# Side-chain replacements in a nanobody against a DUF6894 protein

The target is a DUF6894 domain-containing protein from Hyphomicrobium.

Target sequence: MRYYFHLESGTNIHIDPRGVDFERRTDVINHASAMARDLGDDERWVGWSLRVIDEGNAEVFCVPIRASVLSTK

Starting nanobody, numbered sequentially along its chain: QVQLQESGGGLVQAGGSLRLSCAASGSVSRIISVGWYRQAPGKEREFVAAIHKSGTILYRDSVKGRFTISRDNAKNTVYLQMNSLKPEDTAVYYCAAQVLIDYGLVAYWGQGTQVTVSS

Backbone model:
């Protein structure tokens, strides 16, 4: 099934027009979580959310983008 | 604005190995993840493996321990080493990159490479 990875902050929404495919919901959740961690390297997206929508326009997962902490310890 | 070119597919006997390559060009510095997906006749396209910018790696359960995804950043190329191949691994394999552009994330897809595993 195709899943779309939108970026959202309040009323601001950036649409993923193409998406990528997963057959299991757990795989899409793990993938989205890894992407959100990587997006946290860019201060512009910190505080946004990565929203995952399926082909039927149903929300599957939503994860906040937090600043990368790997270098701060 | 990213182009992907797959290579390395072919015909192999069960138990054999193949290495697929996905060479990226264009705006490669904005790639967040590169993944491999496959589609067998009459089935939906399915996730196989992904490598993220930070180095995080994900596999579908059925390929863990047999497939290894890796990246050569100097060549902007992602590899899928496929060992212990089974007939059920037969599919067209696609690479896709999820790229951060000015207005969001966009997926770019390659054309695919055929992998056929004979018994």
């Amino acid at each position: 099934m195709r899943y779309y990875f939108h970026l959202e902050s309040g009323t601001n929404i950036h649409i993923d027009p193409r998406g990528v495919d997963f057959e299991r919901r757990t795989d899409v959740i793990n993938h989205a979580s890894a992407m959100a961690r990587d997006l946290g390297d860019d201060e512009r997206w910190v505080g946004w959310s990565l929203r995952v929508i399926d082909e039927g326009n149903a929300e599957v997962f939503c994860v906040p983008i937090r600043a990368s902490v790997l270098s701060t310890k | 604005q990213v182009q992907l070119q797959e290579s390395g597919g072919g015909l192999v006997q069960a138990g054999g190995s193949l290495r697929l390559s996905c060479a990226a060009s264009g705006s490669v510095s904005r790639i967040i993840s590169v993944g491999w997906y496959r589609q067998a006749p009459g089935k939906e396209r399915e996730f196989v493996a992904a490598i993220h910018k930070s180095g995080t790696i994900l596999y579908r359960d059925s390929v863990k321990g047999r497939f290894t995804i890796s990246r050569d950043n100097a060549k902007n190329t992602v590899y899928l080493q496929m060992n212990s191949l089974k007939p059920e691994d037969t599919a067209v394999y696609y690479c896709a990159a999820q790229v951060l552009i000015d207005y969001g994330l966009v997926a770019y897809w390659g054309q695919g490479t055929q992998v056929t595993v004979s018994s």

All structures and binding outcomes here are computer predictions, not measurements.

## 1. H52Y

The binder's His52, in CDR2, hydrogen bonds to His31 of a target helix and rests against that residue, Ala34 and Met35. According to the prediction, H52Y makes the binder no better or worse at holding the target.

Tyrosine keeps all these contacts, with small shifts elsewhere, which suggests that either polar aromatic ring can do the job. His52 stays.

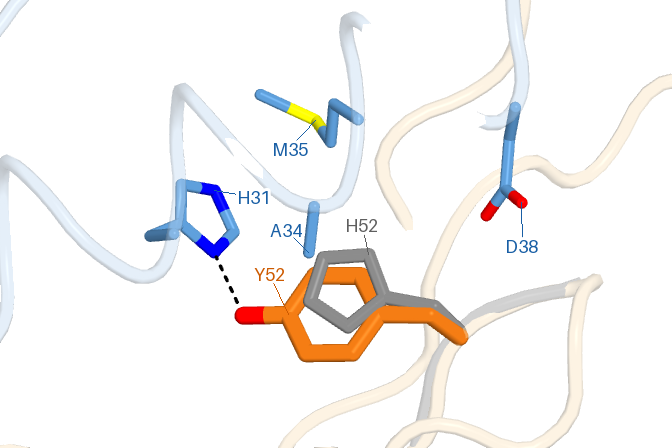
H52Y beside target His31, Ala34, Met35 and Asp38, with the old side chain gray, the new one orange and target residues blue. Here and below, any dashes link polar atoms that lie close in one sampled model; some don't hold up in repeat predictions, and the text doesn't count them.

## 2. L100F

Leu100, in CDR3, makes hydrophobic contact with the target's Leu39 and Trp45. With L100F, the binder is predicted to bind more weakly than the starting design.

The model cannot place this variant reliably, so its contacts are unknown. Phenylalanine is also hydrophobic, but its broad, rigid ring may need more room than the site offers. The replacement is dropped.

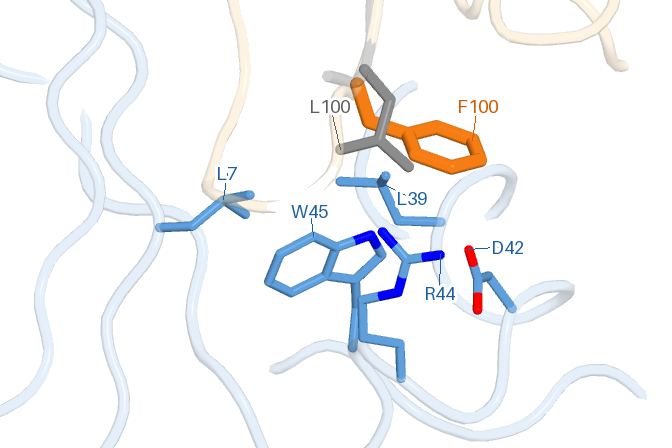
L100F with target Leu7, Leu39, Asp42, Arg44 and Trp45.

## 3. V106T

Val106, in CDR3, lies against Pro17 and Arg18 of a target loop. For the V106T variant, computed binding is stronger than that of the starting design.

Threonine keeps only the Pro17 contact, and the binder's Ala107 loses touch with target Gly19, so the contacts do not explain the gain. Exchanging a methyl group for a hydroxyl preserves the branched shape and may better suit a loop bearing charged side chains. V106T is carried forward.

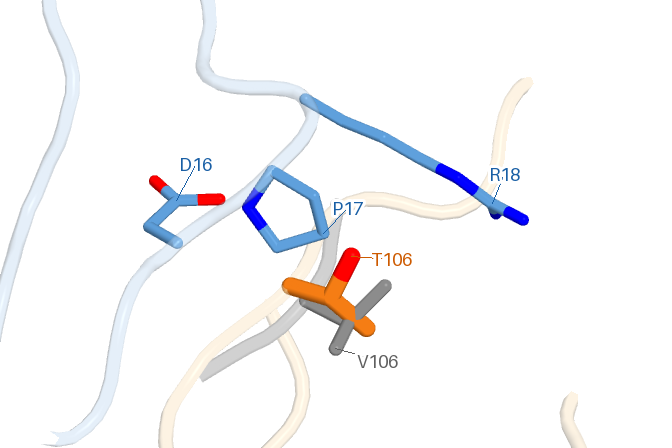
V106T with target Asp16, Pro17 and Arg18.

## 4. T106G

Thr106 now rests on the target's Pro17, and T106G removes its side chain. The model suggests that this leaves affinity far lower than that of the best design so far.

No dependable bound arrangement emerges. Glycine offers the proline ring little surface and frees the backbone, which probably makes CDR3 harder to hold in shape. Threonine is retained.

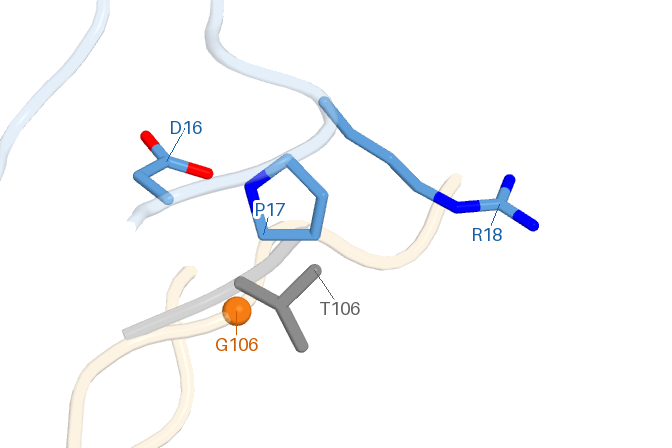
T106G with target Asp16, Pro17 and Arg18.

## 5. Q98H

Gln98, in CDR3, touches the target's Val20 and Met35 and hydrogen bonds to its His31. Bearing Q98H, the binder is expected to bind less strongly.

Histidine preserves these interactions and reaches target Phe5, while the binder's Ile32 meets target Asp38. The contacts therefore do not explain the loss, though a rigid ring may fit less comfortably than a flexible amide. Gln98 stays.

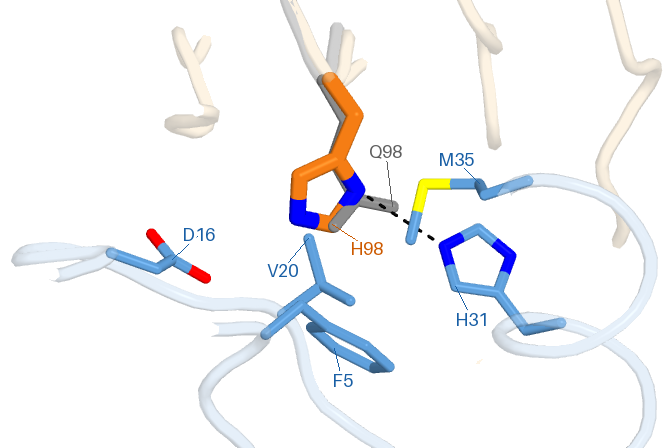
Q98H with target Phe5, Asp16, Val20, His31 and Met35.

## 6. T106Y

T106Y puts a large aromatic side chain where Thr106 meets the target's Pro17. The prediction marks it as probably a neutral change.

Tyrosine contacts both Pro17 and Arg18 of the target and hydrogen bonds to the latter. The binder's His52 also gains a hydrogen bond to target Asp38. These bonds may only repay the cost of taking polar groups out of water, and threonine is kept.

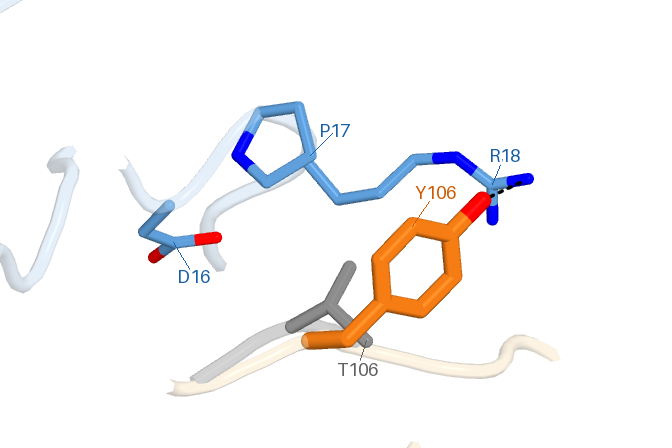
T106Y with target Asp16, Pro17 and Arg18.

## 7. S54D

Ser54, in CDR2, hydrogen bonds through its backbone to the target's Asp38. By the prediction, S54D leaves the binder about as good at holding the target as before.

Aspartate keeps that bond and forms a salt bridge with target Arg37, but it also presses against the negatively charged Asp38. Attraction and repulsion plausibly cancel. Ser54 stays.

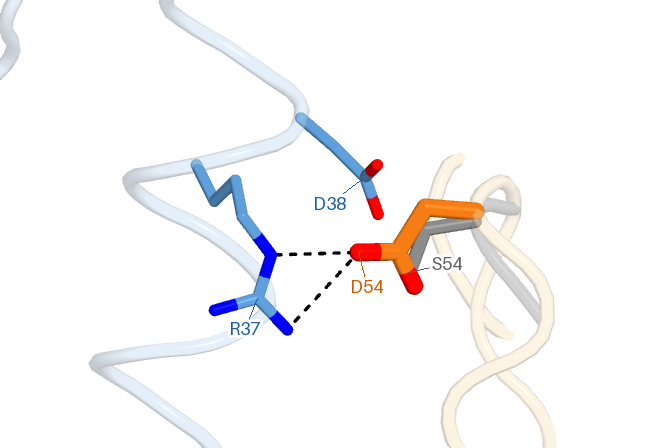
S54D with target Arg37 and Asp38.

## 8. Y108W

Tyr108, at the end of CDR3, only grazes the target's Arg18. With Y108W, the binder is predicted to bind about as strongly as the best design so far.

The larger ring makes fuller contact with that arginine. Aromatic rings often pair well with arginine, but this contact may be too peripheral to matter. The replacement is not adopted.

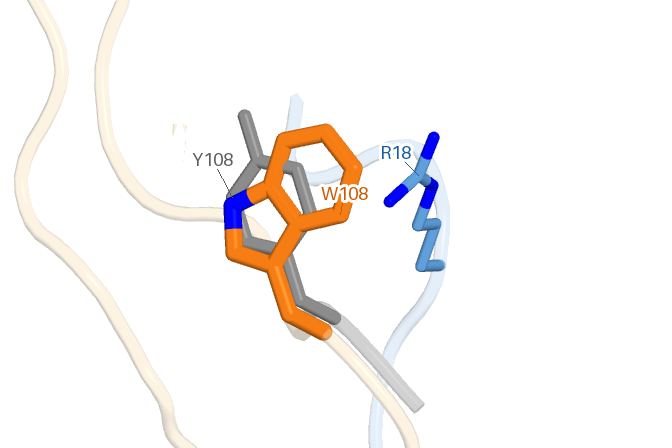
Y108W with target Arg18.

## 9. K53R

Lys53, in CDR2, makes only slight contact with the target's Asp38. The modelled binding of the K53R variant is on par with that of the best design so far.

Arginine hydrogen bonds to the backbone of Asp38, and the binder's Ile32 and His52 also engage that residue. The charge is unchanged and no salt bridge forms, which may be why little is gained. Lys53 stays.

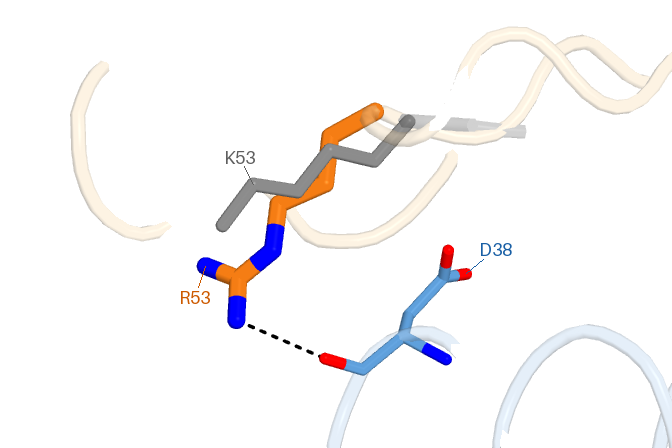
K53R with target Asp38.

## 10. L105Y

Leu105, in CDR3, nestles against Leu7 on a target strand and Met35 on the target helix. The model suggests that L105Y leaves affinity far lower than before.

The variant has no trustworthy docked structure. A likely reason is that this nonpolar site fits leucine closely and cannot accommodate a longer ring tipped with a hydroxyl. Leucine is retained.

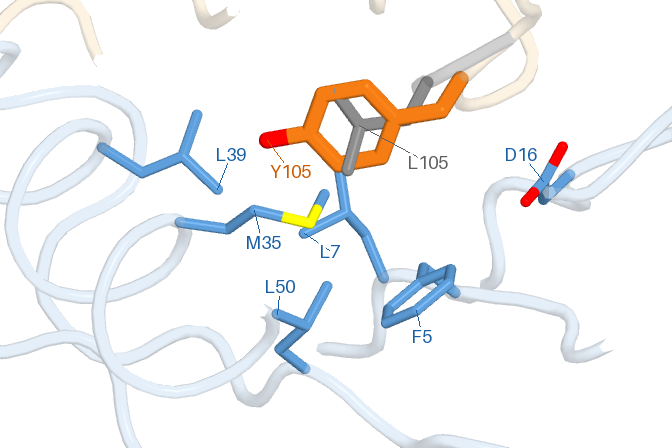
L105Y with target Phe5, Leu7, Asp16, Met35, Leu39 and Leu50.

## 11. I32W

Ile32, in CDR1, also leans on the target's Met35. Carrying I32W, the binder is predicted to bind much less strongly.

Tryptophan contacts target Asp38 and Leu39 instead, and the binder's Leu105 loses target Leu7. Its Tyr103 and Tyr108 gain contacts with target His14 and Arg18, respectively. The bulky ring seems to disturb the central hydrophobic fit by more than these additions can repay. Ile32 stays.

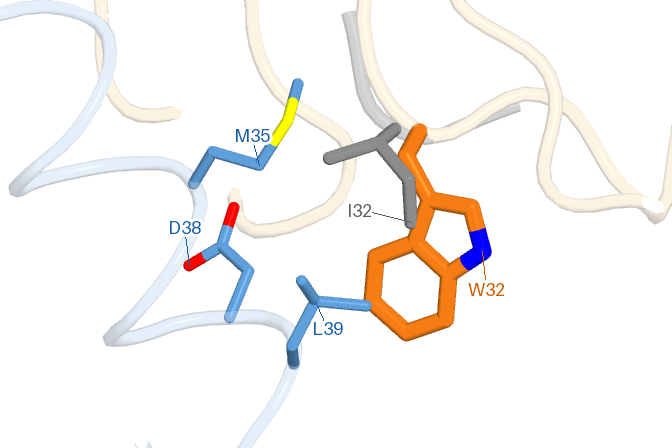
I32W with target Met35, Asp38 and Leu39.

## 12. S33E

Ser33, in CDR1, just brushes the target's His31. On the computed evidence, S33E probably gives a far worse binder.

The model finds no convincing way to seat it. Glutamate may force a longer, charged side chain into a space that suits a small one, since light contact need not mean spare room. Serine is kept.

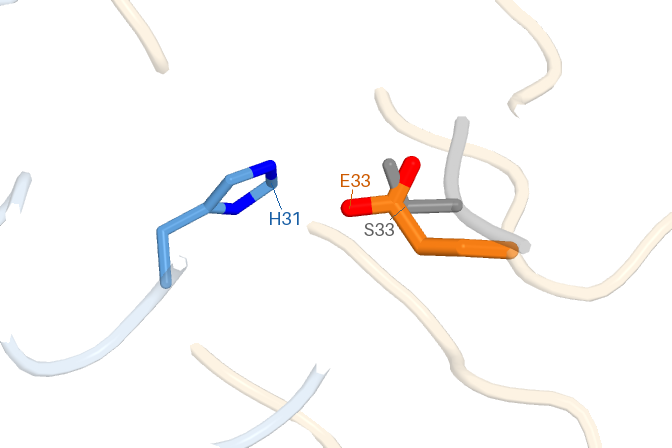
S33E with target His31.

## 13. L100V

L100V shortens the CDR3 side chain that touches the target's Leu39 and Trp45. According to the prediction, it makes the binder better at holding the target.

Valine keeps the Trp45 contact, while the binder's Ile32 takes over Leu39. The binder's Arg30 also no longer sits near the like-charged target Arg44. A smaller hydrophobic residue may let the neighboring loops settle, consistent with the poorer result for phenylalanine. L100V is carried forward with V106T.

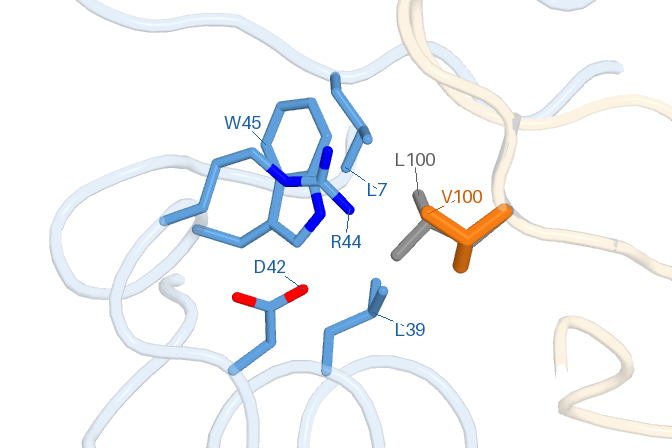
L100V with target Leu7, Leu39, Asp42, Arg44 and Trp45.

## 14. G104W

Gly104, in CDR3, lies just within reach of the target's Leu7, His14 and Trp45. With G104W, predicted binding is weaker than that of the best design so far.

Tryptophan lies against target His14 and Ile15, and the binder's Tyr103 and Thr106 gain contacts. However, Tyr103 loses its backbone hydrogen bond to His14, and the binder's Thr56 leaves target Ala34. Making room for the ring probably distorts the loop. Gly104 stays.

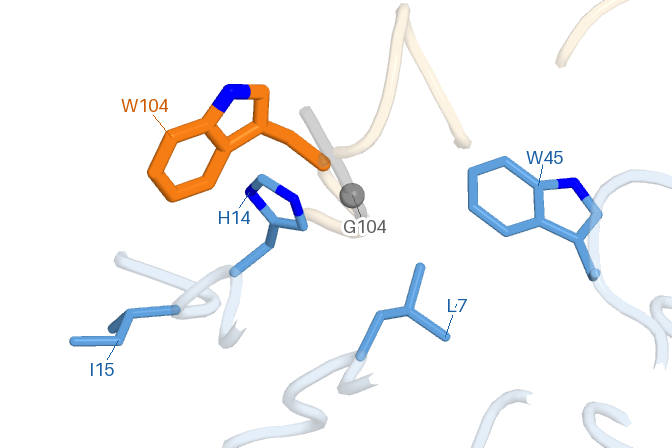
G104W with target Leu7, His14, Ile15 and Trp45.

## 15. T106Q

T106Q exchanges the threonine beside the target's Pro17 for a longer residue ending in an amide. This variant's computed binding is weaker than that of the best design so far.

Glutamine still touches Pro17, but the binder's framework residue Phe47 loses contact with target Asp27. A flexible chain may cost more to immobilize than threonine while making the same contact. The replacement is dropped.

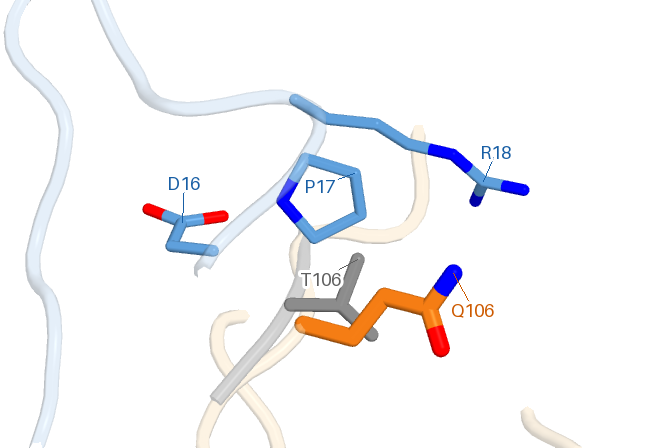
T106Q with target Asp16, Pro17 and Arg18.

## 16. T106S

T106S keeps the hydroxyl of Thr106, next to the target's Pro17, and removes its methyl group. The model suggests that affinity ends up lower than before.

Serine maintains the contact, while the binder's Arg30 again approaches target Arg44. One reading of all the variants here is that the position benefits from a hydroxyl together with some nonpolar bulk, a combination that threonine and tyrosine share. Thr106 stays.

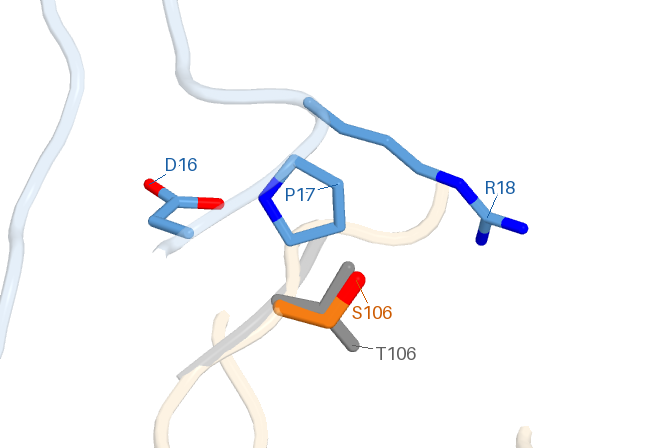
T106S with target Asp16, Pro17 and Arg18.

## 17. H52R

In the best design so far, His52 of CDR2 hydrogen bonds to the target's His31 and lies against it and Ala34. Bearing H52R, the binder is expected to bind far less strongly.

No reliable complex is obtained, although target Asp38 might seem a natural partner for arginine. Since tyrosine is tolerated, the site probably needs an aromatic ring against the helix more than a long, charged chain. Histidine is retained.

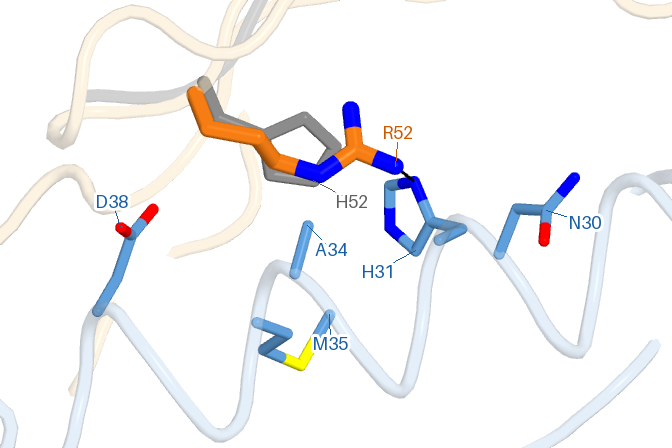
H52R with target Asn30, His31, Ala34, Met35 and Asp38.

## 18. A96G

Ala96, at the base of CDR3, has only marginal contact with the target's Val20. The prediction marks the A96G variant as probably a much worse binder.

Glycine makes no persistent contact, and the effects spread. The binder's Tyr37 loses target Asp21, its Thr106 loses target Pro17, and its Trp109 loses a hydrogen bond to the backbone of target Gly19, although its Phe47 gains a backbone hydrogen bond with Asp21. Alanine likely braces the loop base and nearby framework, and it stays.

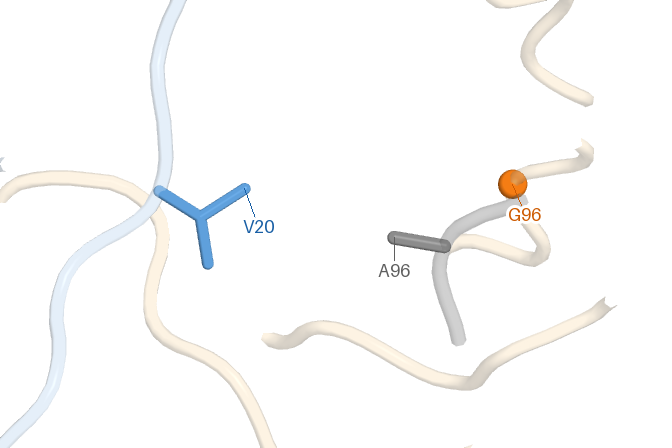
A96G with target Val20.

## 19. I101S

Ile101, in CDR3, only skims the target's Trp45. According to the prediction, I101S makes the binder better at holding the target.

Serine itself has just faint contact with target Arg44 and Trp45. Elsewhere, the binder's Val100 reaches target Leu39, and its His52 touches target Met35 and hydrogen bonds to target Asp38. Exchanging a little-used hydrophobic side chain for a small polar one may help these other residues seat. I101S is carried forward.

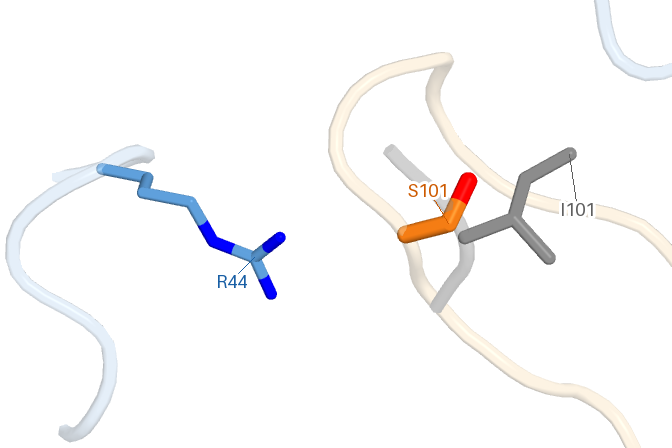
I101S with target Arg44.

## The final design

The best design overall combines L100V, I101S and V106T, all in CDR3. Its predicted binding is far better than that of the starting nanobody, and its interface is modelled with confidence.

Final sequence: QVQLQESGGGLVQAGGSLRLSCAASGSVSRIISVGWYRQAPGKEREFVAAIHKSGTILYRDSVKGRFTISRDNAKNTVYLQMNSLKPEDTAVYYCAAQVVSDYGLTAYWGQGTQVTVSS

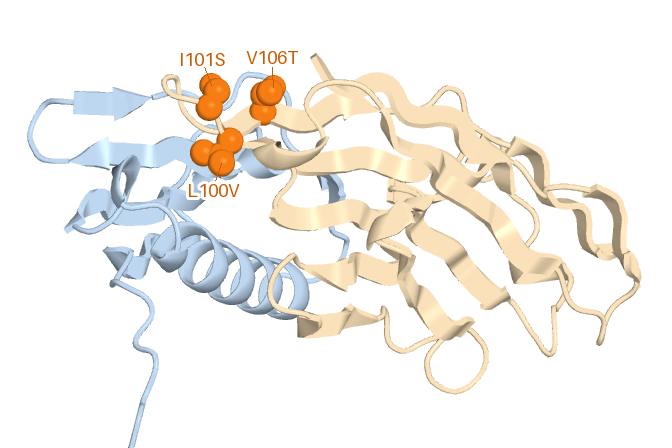
The whole final complex, with the target pale blue, the binder pale orange and the side chains that differ from the start as orange spheres.

## What this target wants from a binder

The predictions favor modestly sized aliphatic side chains against the target's hydrophobic surface of Phe5, Leu7, Met35, Leu39 and Trp45. The binder's Ile32, Val100 and Leu105 cover this surface, and the aromatic replacement tried at each position lowers predicted binding.

Around this center, the predictions favor polar residues of particular shapes. Binder position 52 takes histidine or tyrosine against target His31, and position 98 prefers glutamine to histidine. Position 106, beside target Pro17, does best with threonine or tyrosine, and less well with valine, glutamine, serine or especially glycine.

The framework also contributes, although no variant tests it. Its Tyr37, Phe47 and Trp109 cover the target strand from Val20 to Phe22. Its Arg45, Arg60 and Asp61 form salt bridges with target Asp21, Glu23 and Arg24, respectively, while Asp102 in CDR3 pairs with target Arg44.

Several binder positions with little direct contact favor small residues: Ser33, Ala96, Ser101 and Gly104. The changes to avoid are added bulk at the hydrophobic center or position 104, long charged side chains at 33 and 52, and glycine at 96 or 106. Extra contacts alone do not reliably help, and the predictions favor side chains that let the whole interface fit together.